The target is a YkuS family protein from Proteinivorax.

Target sequence: MKKVVAIDTGLQSYKERLEKAGFRVIDLSEQYQFPSAVVVKNKSSVDELANPINEVPILESSSVSEATIVEVINSKIYH

Starting nanobody, numbered sequentially along the chain: QVQLQESGGGLVQSGGSLRLSCAASRNISSIYHMGWYRQAPGNQRELVASINRRGKIFYVDSVKGRFTISRDIAENTVYLQMNSLNPEDTAVYYCKGWDIEGDRGVNYWGKGTQVTVSS

Predicted structure:
Amino acid sequence: MKKVVAIDTGLQSYKERLEKAGFRVIDLSEQYQFPSAVVVKNKSSVDELANPINEVPILESSSVSEATIVEVINSKIYH
Amino acid sequence: QVQLQESGGGLVQSGGSLRLSCAASRNISSIYHMGWYRQAPGNQRELVASINRRGKIFYVDSVKGRFTISRDIAENTVYLQMNSLNPEDTAVYYCKGWDIEGDRGVNYWGKGTQVTVSS
């Protein structure tokens, strides 16, 4: 089954790269799911979650570029 | 690290009320989510109610209208007021905090408090 990544609204280029790499990408605000990773513009966007989620990597777009996002997520999910 | 300690559980007759408290070792206004979960024998632990640091509240349908989650930031305490209890509410109730540490979301769990509702 595909791993799920939740992303902040407006990170379209990150979404596209993650989808090409085989992830299912969901919005933060629309989901009651257990993503394998979360990508946000800043950590305050996590307040948009309707309920608490599992222990997951939280990546900020200021710290991880769209060019490296797939590599970084894979290193945190599969290891 | 956040330490969480529940209190207020016990034995109560059907139709009764209990108020659970969860004392936190640090400022709950900064914790992204606080909530209550429960686990009955033979079942998986399930979410009951949660409140985020902006004050947005969620309840599962089975407790809506009967349970109320609230918090007292000055006391660093989250509460679960449980009214109109029935035997199906019998479970160990756990306080959970969820926060961001470094690059990860992490869970903090209390030890749990037993709630037993007799018929």
């Amino acid at each position: 089954m595909k791993k799920v990544v939740a992303i902040d609204t407006g990170l379209q280029s990150y979404k596209e790269r993650l989808e090409k790499a085989g992830f299912r990408v969901i919005d933060l605000s629309e989901q009651y799911q257990f993503p394998s990773a979360v990508v946000v513009k800043n950590k305050s966007s996590v307040d948009e979650l309707a309920n608490p989620i599992n222990e997951v990597p939280i990546l900020e777009s200021s710290s991880v570029s769209e060019a490296t996002i797939v590599e970084v997520i894979n290193s945190k999910i599969y290891h | 690290q956040v330490q969480l300690q529940e209190s207020g559980g016990g034995l109560v007759q059907s139709g009764g009320s209990l108020r659970l408290s969860c004392a936190a070792s640090r400022n709950i206004s900064s914790i992204y989510h606080m909530g209550w979960y429960r686990q009955a024998p033979g079942n998986q632990r399930e979410l009951v109610a949660s409140i985020n640091r902006r004050g947005k509240i969620f309840y599962v349908d089975s407790v809506k209208g009967r349970f109320t989650i609230s918090r007292d930031i000055a006391e660093n305490t989250v509460y679960l007021q449980m009214n109109s209890l029935n035997p199906e509410d019998t479970a160990v109730y756990y306080c959970k905090g969820w926060d961001i540490e470094g690059d990860r979301g992490v869970n903090y769990w209390g030890k749990g408090t037993q709630v037993t509702v007799s018929s």

All structures and binding outcomes here are computed, and none has been checked by experiment.

The first trial is S50N+R53L, both in the nanobody's CDR2. By the model's reckoning, this variant binds about as well as the starting design. S50 rests against target P52, which N50 only grazes. R53 forms a salt bridge with target D47, whereas the uncharged L53 reaches D47 through a backbone hydrogen bond. Nearby, binder Y32 and H33 gain contacts, which may offset the losses. Neither edit is kept.

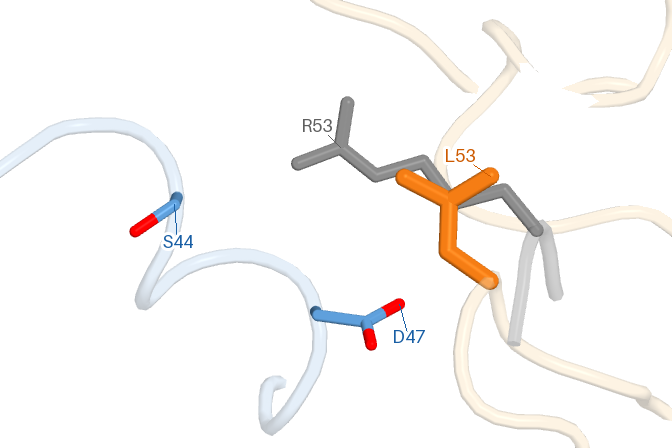
R53L beside target S44 and D47, with the old side chain in gray, the new one in orange and target residues in blue. These views use one predicted model apiece and draw its polar contacts as dashes; the text goes by what most predictions agree on, which may be fewer bonds.

Next comes R104L, in CDR3. The short version: likely better binding. Arginine lies against target V56, while leucine covers both V56 and P57, nonpolar residues that plausibly suit a compact hydrocarbon better than a long, charged side chain. Elsewhere, binder S50 and F58 pick up contacts with target A50, and binder D103 with target L59, although binder Y32 loses a hydrogen bond. The R104L variant becomes the best design so far.

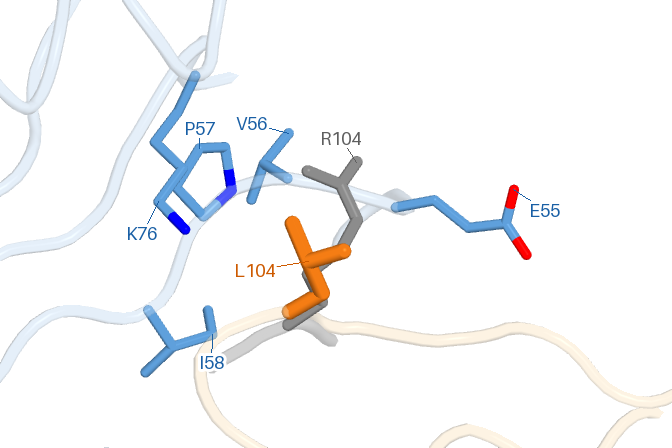
R104L with target V56, P57 and their neighbors.

D103E, one position earlier, is predicted to bind more weakly than the best design so far. Both acids make a backbone-to-backbone hydrogen bond with target I58 and a salt bridge with target K76, but glutamate loses the contact with target L59. Since the charge is unchanged, the shorter side chain may simply fit better. D103 stays.

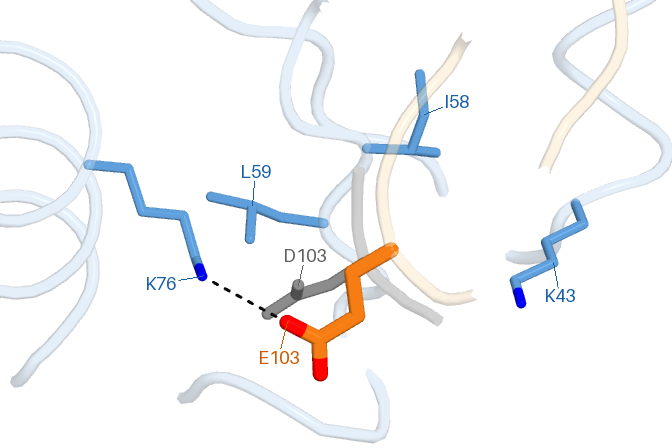
D103E among target K43, I58, L59 and K76.

The W98K+L104F variant is, by the model's reckoning, a far weaker binder. W98 sits against target V46, I53 and I58 and hydrogen-bonds to the target backbone at I53 and N54, while L104 covers target V56 and P57. The variant cannot be placed reliably, so there are no new contacts to inspect. Putting a charged lysine on a hydrophobic patch is a likely problem, but the bulkier F104 could also contribute. Both edits are dropped.

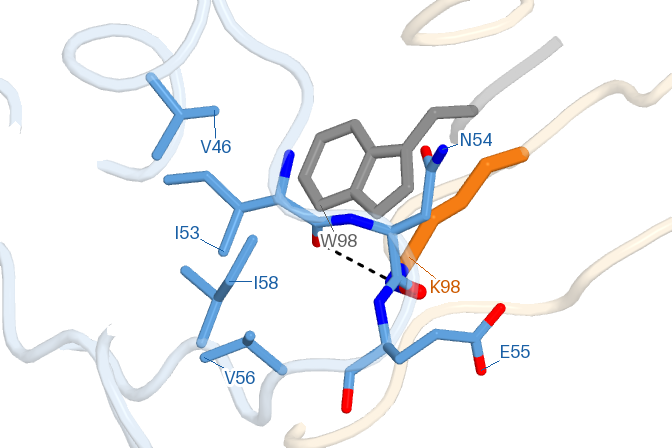
W98K facing target V46, I53, N54 and I58.

The short version for H33V, in CDR1: likely much worse binding. Histidine lies against the target loop at L49, A50 and P52 and hydrogen-bonds to the backbone of L49. Valine hardly reaches these residues, suggesting that it is too short for the gap. A new contact between binder Y37 and target P52 does not make up the difference, and the edit is discarded.

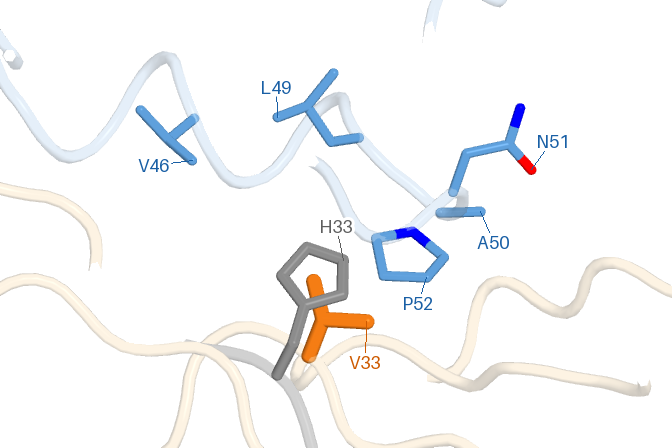
H33V beside target L49, A50, N51 and P52.

As a variant of the best design so far, I100P is expected to bind far more weakly. Isoleucine at this CDR3 position leans on target K43 and I58, and with proline no dependable complex emerges. Proline offers less reach and restricts the backbone, so it could spoil both the packing and the loop's shape. I100 is retained.

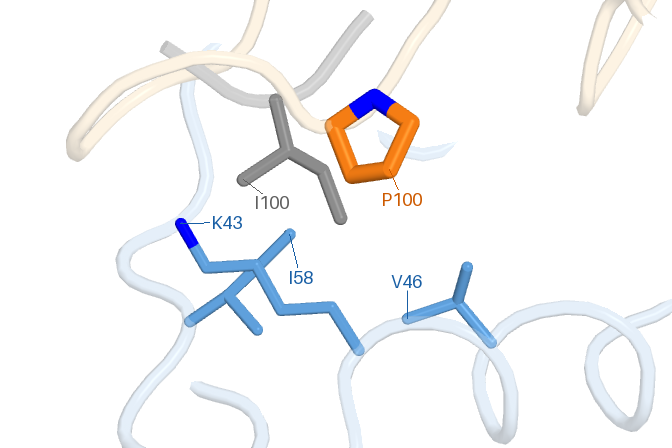
I100P with target K43, V46 and I58.

The following trial, H33L+N52Y, gives what the model judges a much weaker binder. The original residues share a stretch of the target: H33 contacts L49, A50 and P52, and N52, in CDR2, hydrogen-bonds to the backbone of D47 and L49. How the variant would sit is unclear. Leucine's side chain cannot hydrogen-bond and tyrosine may be too large for asparagine's place, but the effects cannot be separated. Neither is carried forward.

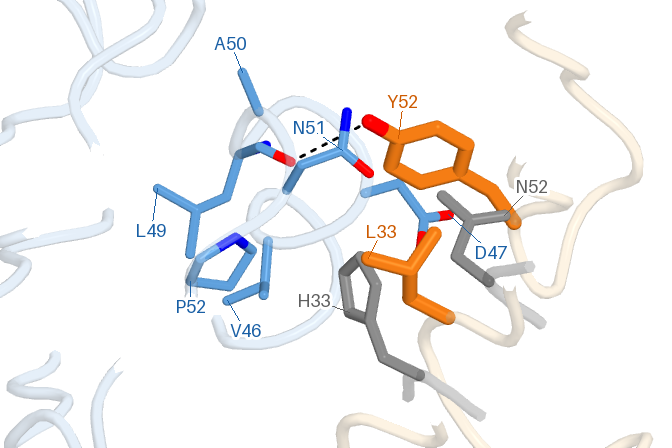
H33L+N52Y near target D47, L49, A50 and P52.

For G105D, in short, binding is likely much worse. This CDR3 glycine pairs its backbone with that of target V56, and the aspartate variant finds no convincing placement. Such a close approach may leave little room for a side chain, or may need a backbone shape that glycine adopts most easily. G105 remains.

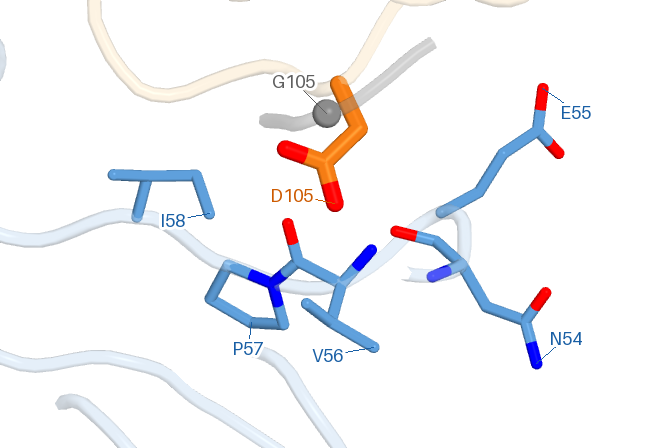
G105D laid onto the earlier design's pose, near target E55, V56 and P57.

Built on the best design so far, D103S+N107I is predicted to be a far weaker binder. Serine removes the charge that D103 presents to target K76. Isoleucine puts a branched, nonpolar group where N107, also in CDR3, touches target E55 and hydrogen-bonds to it through its own backbone. The variant's contacts are too uncertain to show which change matters more, and both are set aside.

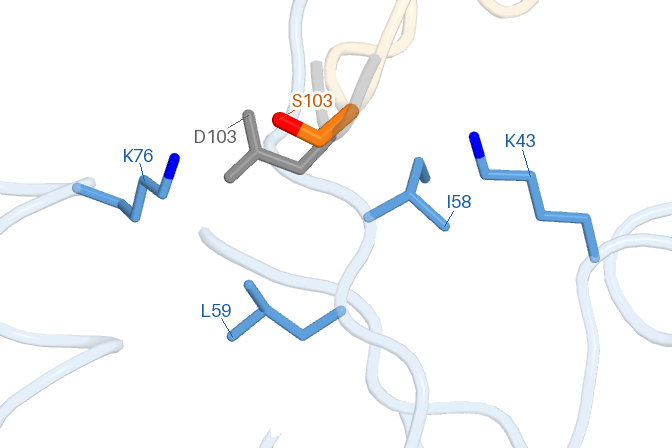
D103S with target I58, L59 and K76.

By the model's estimate, R53S+I100E binds much more weakly. Serine cannot reproduce the salt bridge from R53 to target D47, and glutamate brings a charge to where I100 nestles against target K43 and I58. An acid near a lysine might look attractive, but much of a lysine side chain is hydrocarbon, which may be what isoleucine uses. With two edits and no trustworthy structure, that remains a guess. The pair is rejected.

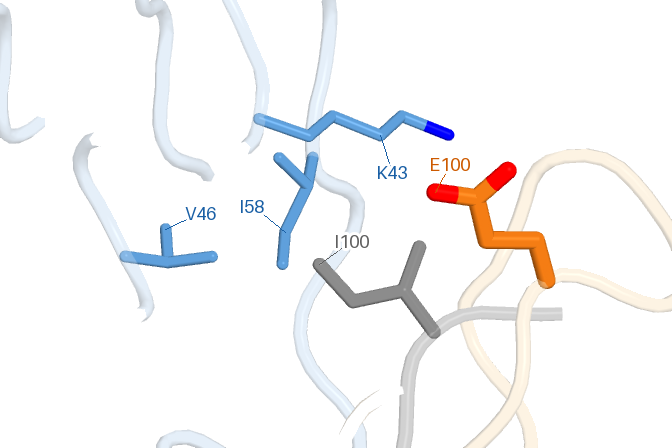
I100E beside target K43, V46 and I58.

The short version for H33R+G105L: likely far worse binding. A long, flexible cation replaces the ring lying against target L49, A50 and P52, and a bulky side chain appears where the binder's backbone meets target V56. The model cannot settle on a bound arrangement. The result fits a need for glycine at 105, though R33 may share the blame, and neither edit is kept.

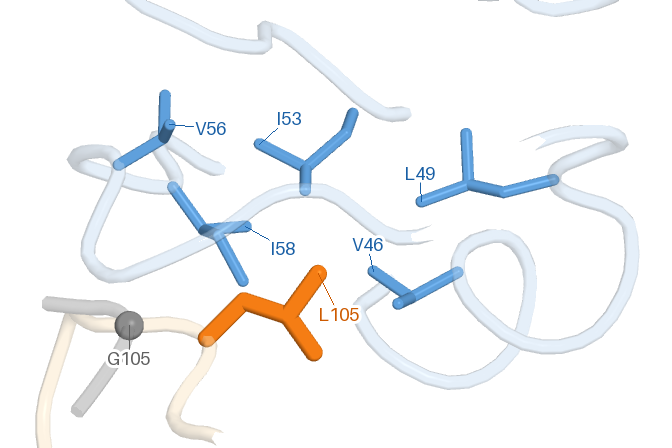
G105L among target I53, V56 and I58.

Y32R+F58V, spanning CDR1 and CDR2, is computed to bind much more weakly than the best design so far. Y32 rests on target V46, while R32 instead forms a salt bridge with target D47. F58 touches target A50 and N51, while V58 reaches only A50. Binder R54 shifts from target D47 to a salt bridge with E48, and binder N52 loses its hydrogen bond to target L49. The added charge pairs apparently fail to repay the lost contacts, so both edits are dropped.

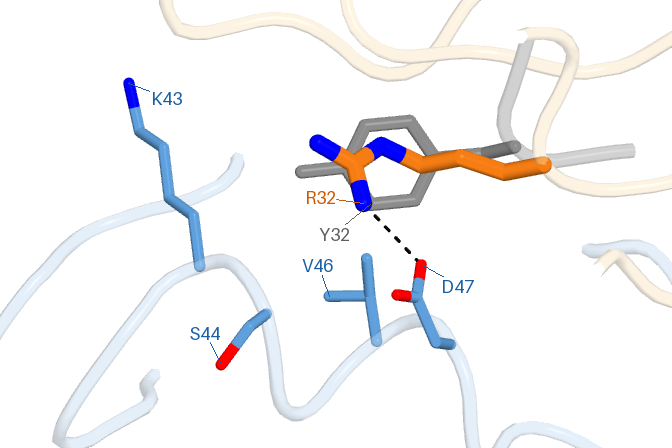
Y32R with target K43, S44, V46 and D47.

The model rates N52D a far weaker binder. Asparagine hydrogen-bonds to the target backbone at D47 and L49, and the aspartate variant yields no reliable complex. The two side chains are nearly the same shape, which points to chemistry: aspartate lacks the amide's hydrogen bond donor and brings a negative charge near target D47 and E48. N52 stays.

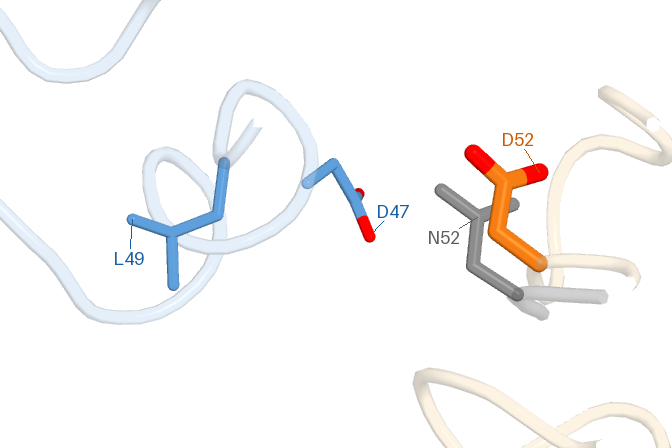
N52D next to target D47 and L49.

For F58H+G105E, the brief answer is likely much worse binding. Histidine makes the ring against target A50 and N51 more polar, and glutamate adds bulk and charge at the backbone pairing with target V56. The new contacts cannot be established. Every variant lacking G105 has fared badly, although only G105D isolates that position. Both edits are discarded.

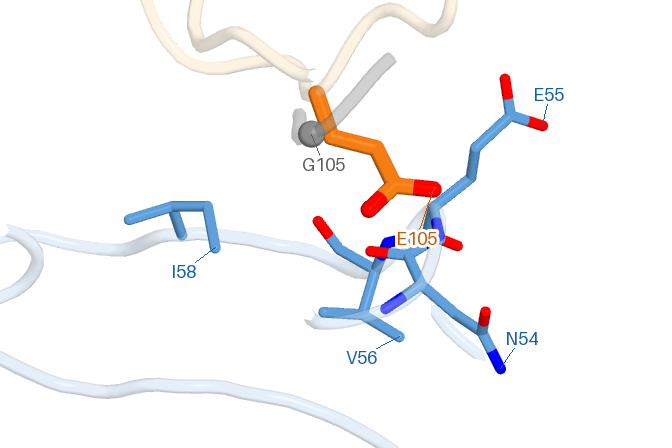
G105E laid onto the earlier design's pose, with target N54, E55, V56 and I58.

As a variant of the best design so far, N107H is expected to bind far more weakly. N107 sits against target E55, and its hydrogen bond there uses the binder's backbone, which histidine could in principle preserve. Yet the variant has no well-defined position on the target. The ring may fit poorly, but the contacts do not explain so large a loss. N107 is retained.

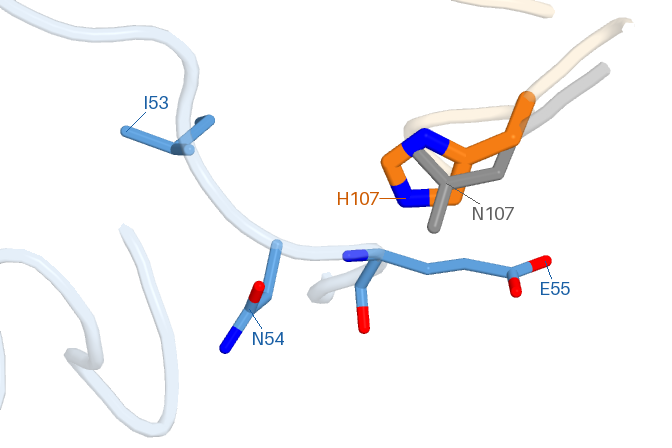
N107H beside target I53, N54 and E55.

By the model's reckoning, G102P, in CDR3, is a much weaker binder. The glycine backbone hydrogen-bonds to target K43, and the proline variant's placement is uncertain. Proline has no backbone NH and allows few conformations, so it may keep the loop from turning as it needs to. G102 remains.

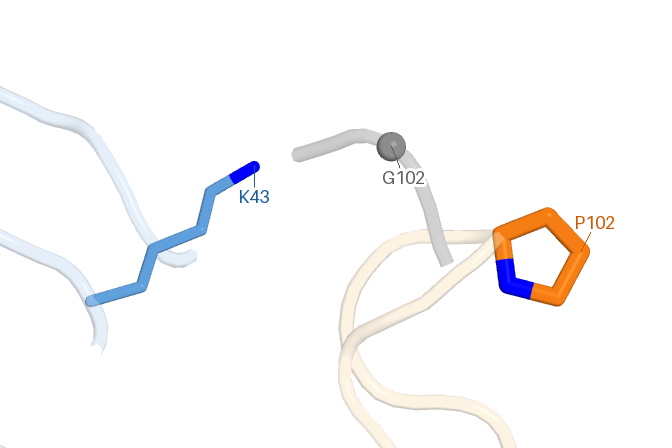
G102P laid onto the earlier design's pose, next to target K43.

The short version for H33F: likely much better binding. Phenylalanine gives up histidine's hydrogen bond to target L49 and lies against L49, N51 and P52, trading A50 for N51. Binder R54 also gains a salt bridge with target E48, while binder F58 loses touch with target A50. Together with H33V, this suggests that a broad ring against this target loop matters more than the hydrogen bond. H33F joins R104L in the best design so far.

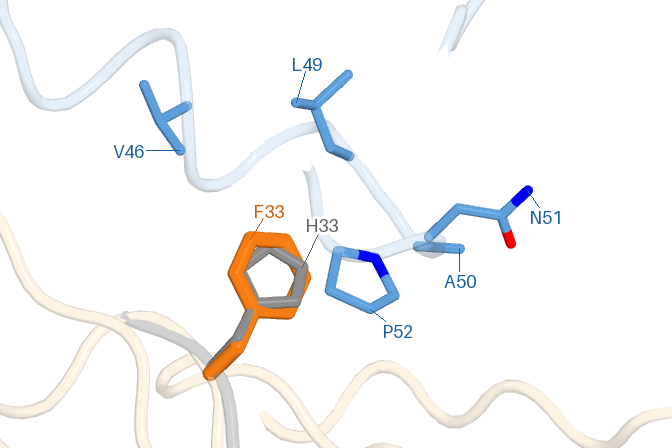
H33F with target L49, A50, N51 and P52.

Made from that design, F33W+F58M is predicted to be a stronger binder. The larger ring at 33 keeps target N51 and P52 and contacts A50 in place of L49. M58 only brushes target A50 and N51, whereas F58 rested on N51. Around them, binder Y32 and K56 gain hydrogen bonds to the target backbone, and framework residue L47 meets target Q33. The salt bridges to target E48 disappear, as does the bond from binder N52 to target L49. Tryptophan fits the apparent preference for a broad ring, but neither edit is tested alone. Both are kept.

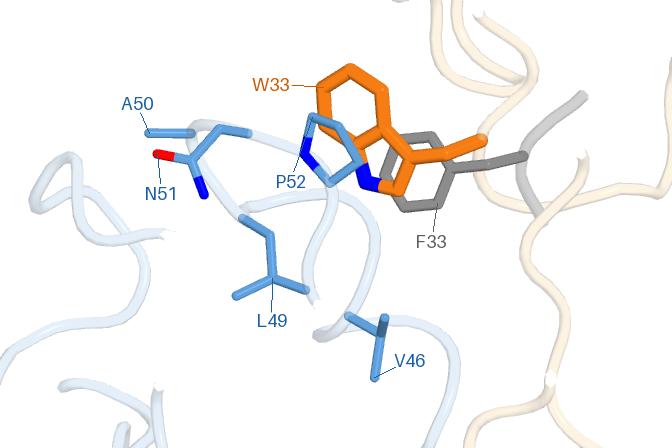
F33W with target V46, L49, A50, N51 and P52.

The best design overall carries H33W+F58M+R104L and is predicted to bind far better than the starting nanobody, with a confidently modelled interface.

Final sequence: QVQLQESGGGLVQSGGSLRLSCAASRNISSIYWMGWYRQAPGNQRELVASINRRGKIMYVDSVKGRFTISRDIAENTVYLQMNSLNPEDTAVYYCKGWDIEGDLGVNYWGKGTQVTVSS

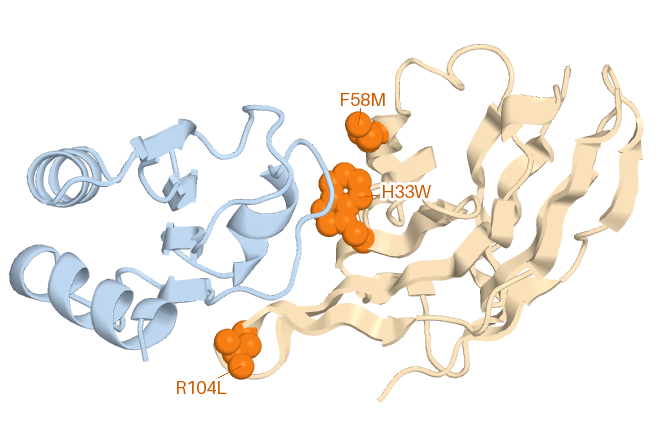
The whole final complex, with the target in pale blue, the binder in pale orange and the side chains of H33W, F58M and R104L as orange spheres.

Against this target, the predictions favor a binder that covers nonpolar surface and hydrogen-bonds to exposed backbone. In CDR3, that means hydrophobic W98 and I100 over the patch formed by target V46, I53 and I58, and leucine in preference to arginine at 104, beside target V56. The backbones of binder D103 and G105 pair with target I58 and V56. Aspartate is favored over glutamate at 103, near target K76, and asparagine over histidine at 107, beside target E55.

In CDR1 and CDR2, the predictions favor a large aromatic residue at 33 against target N51 and P52, and a neutral amide at 52 to bond with the target backbone. Binder Y32 covers target V46, and binder R53 and R54 pair with target D47, although the individual value of these contacts is untested and R53 appears replaceable in at least one combination. The changes to avoid are a short side chain like valine at 33, an acid at 52, proline at 100 or 102 and, probably, anything but glycine at 105. Charges at 98 and 100 also look unfavorable, though that evidence comes only from paired edits.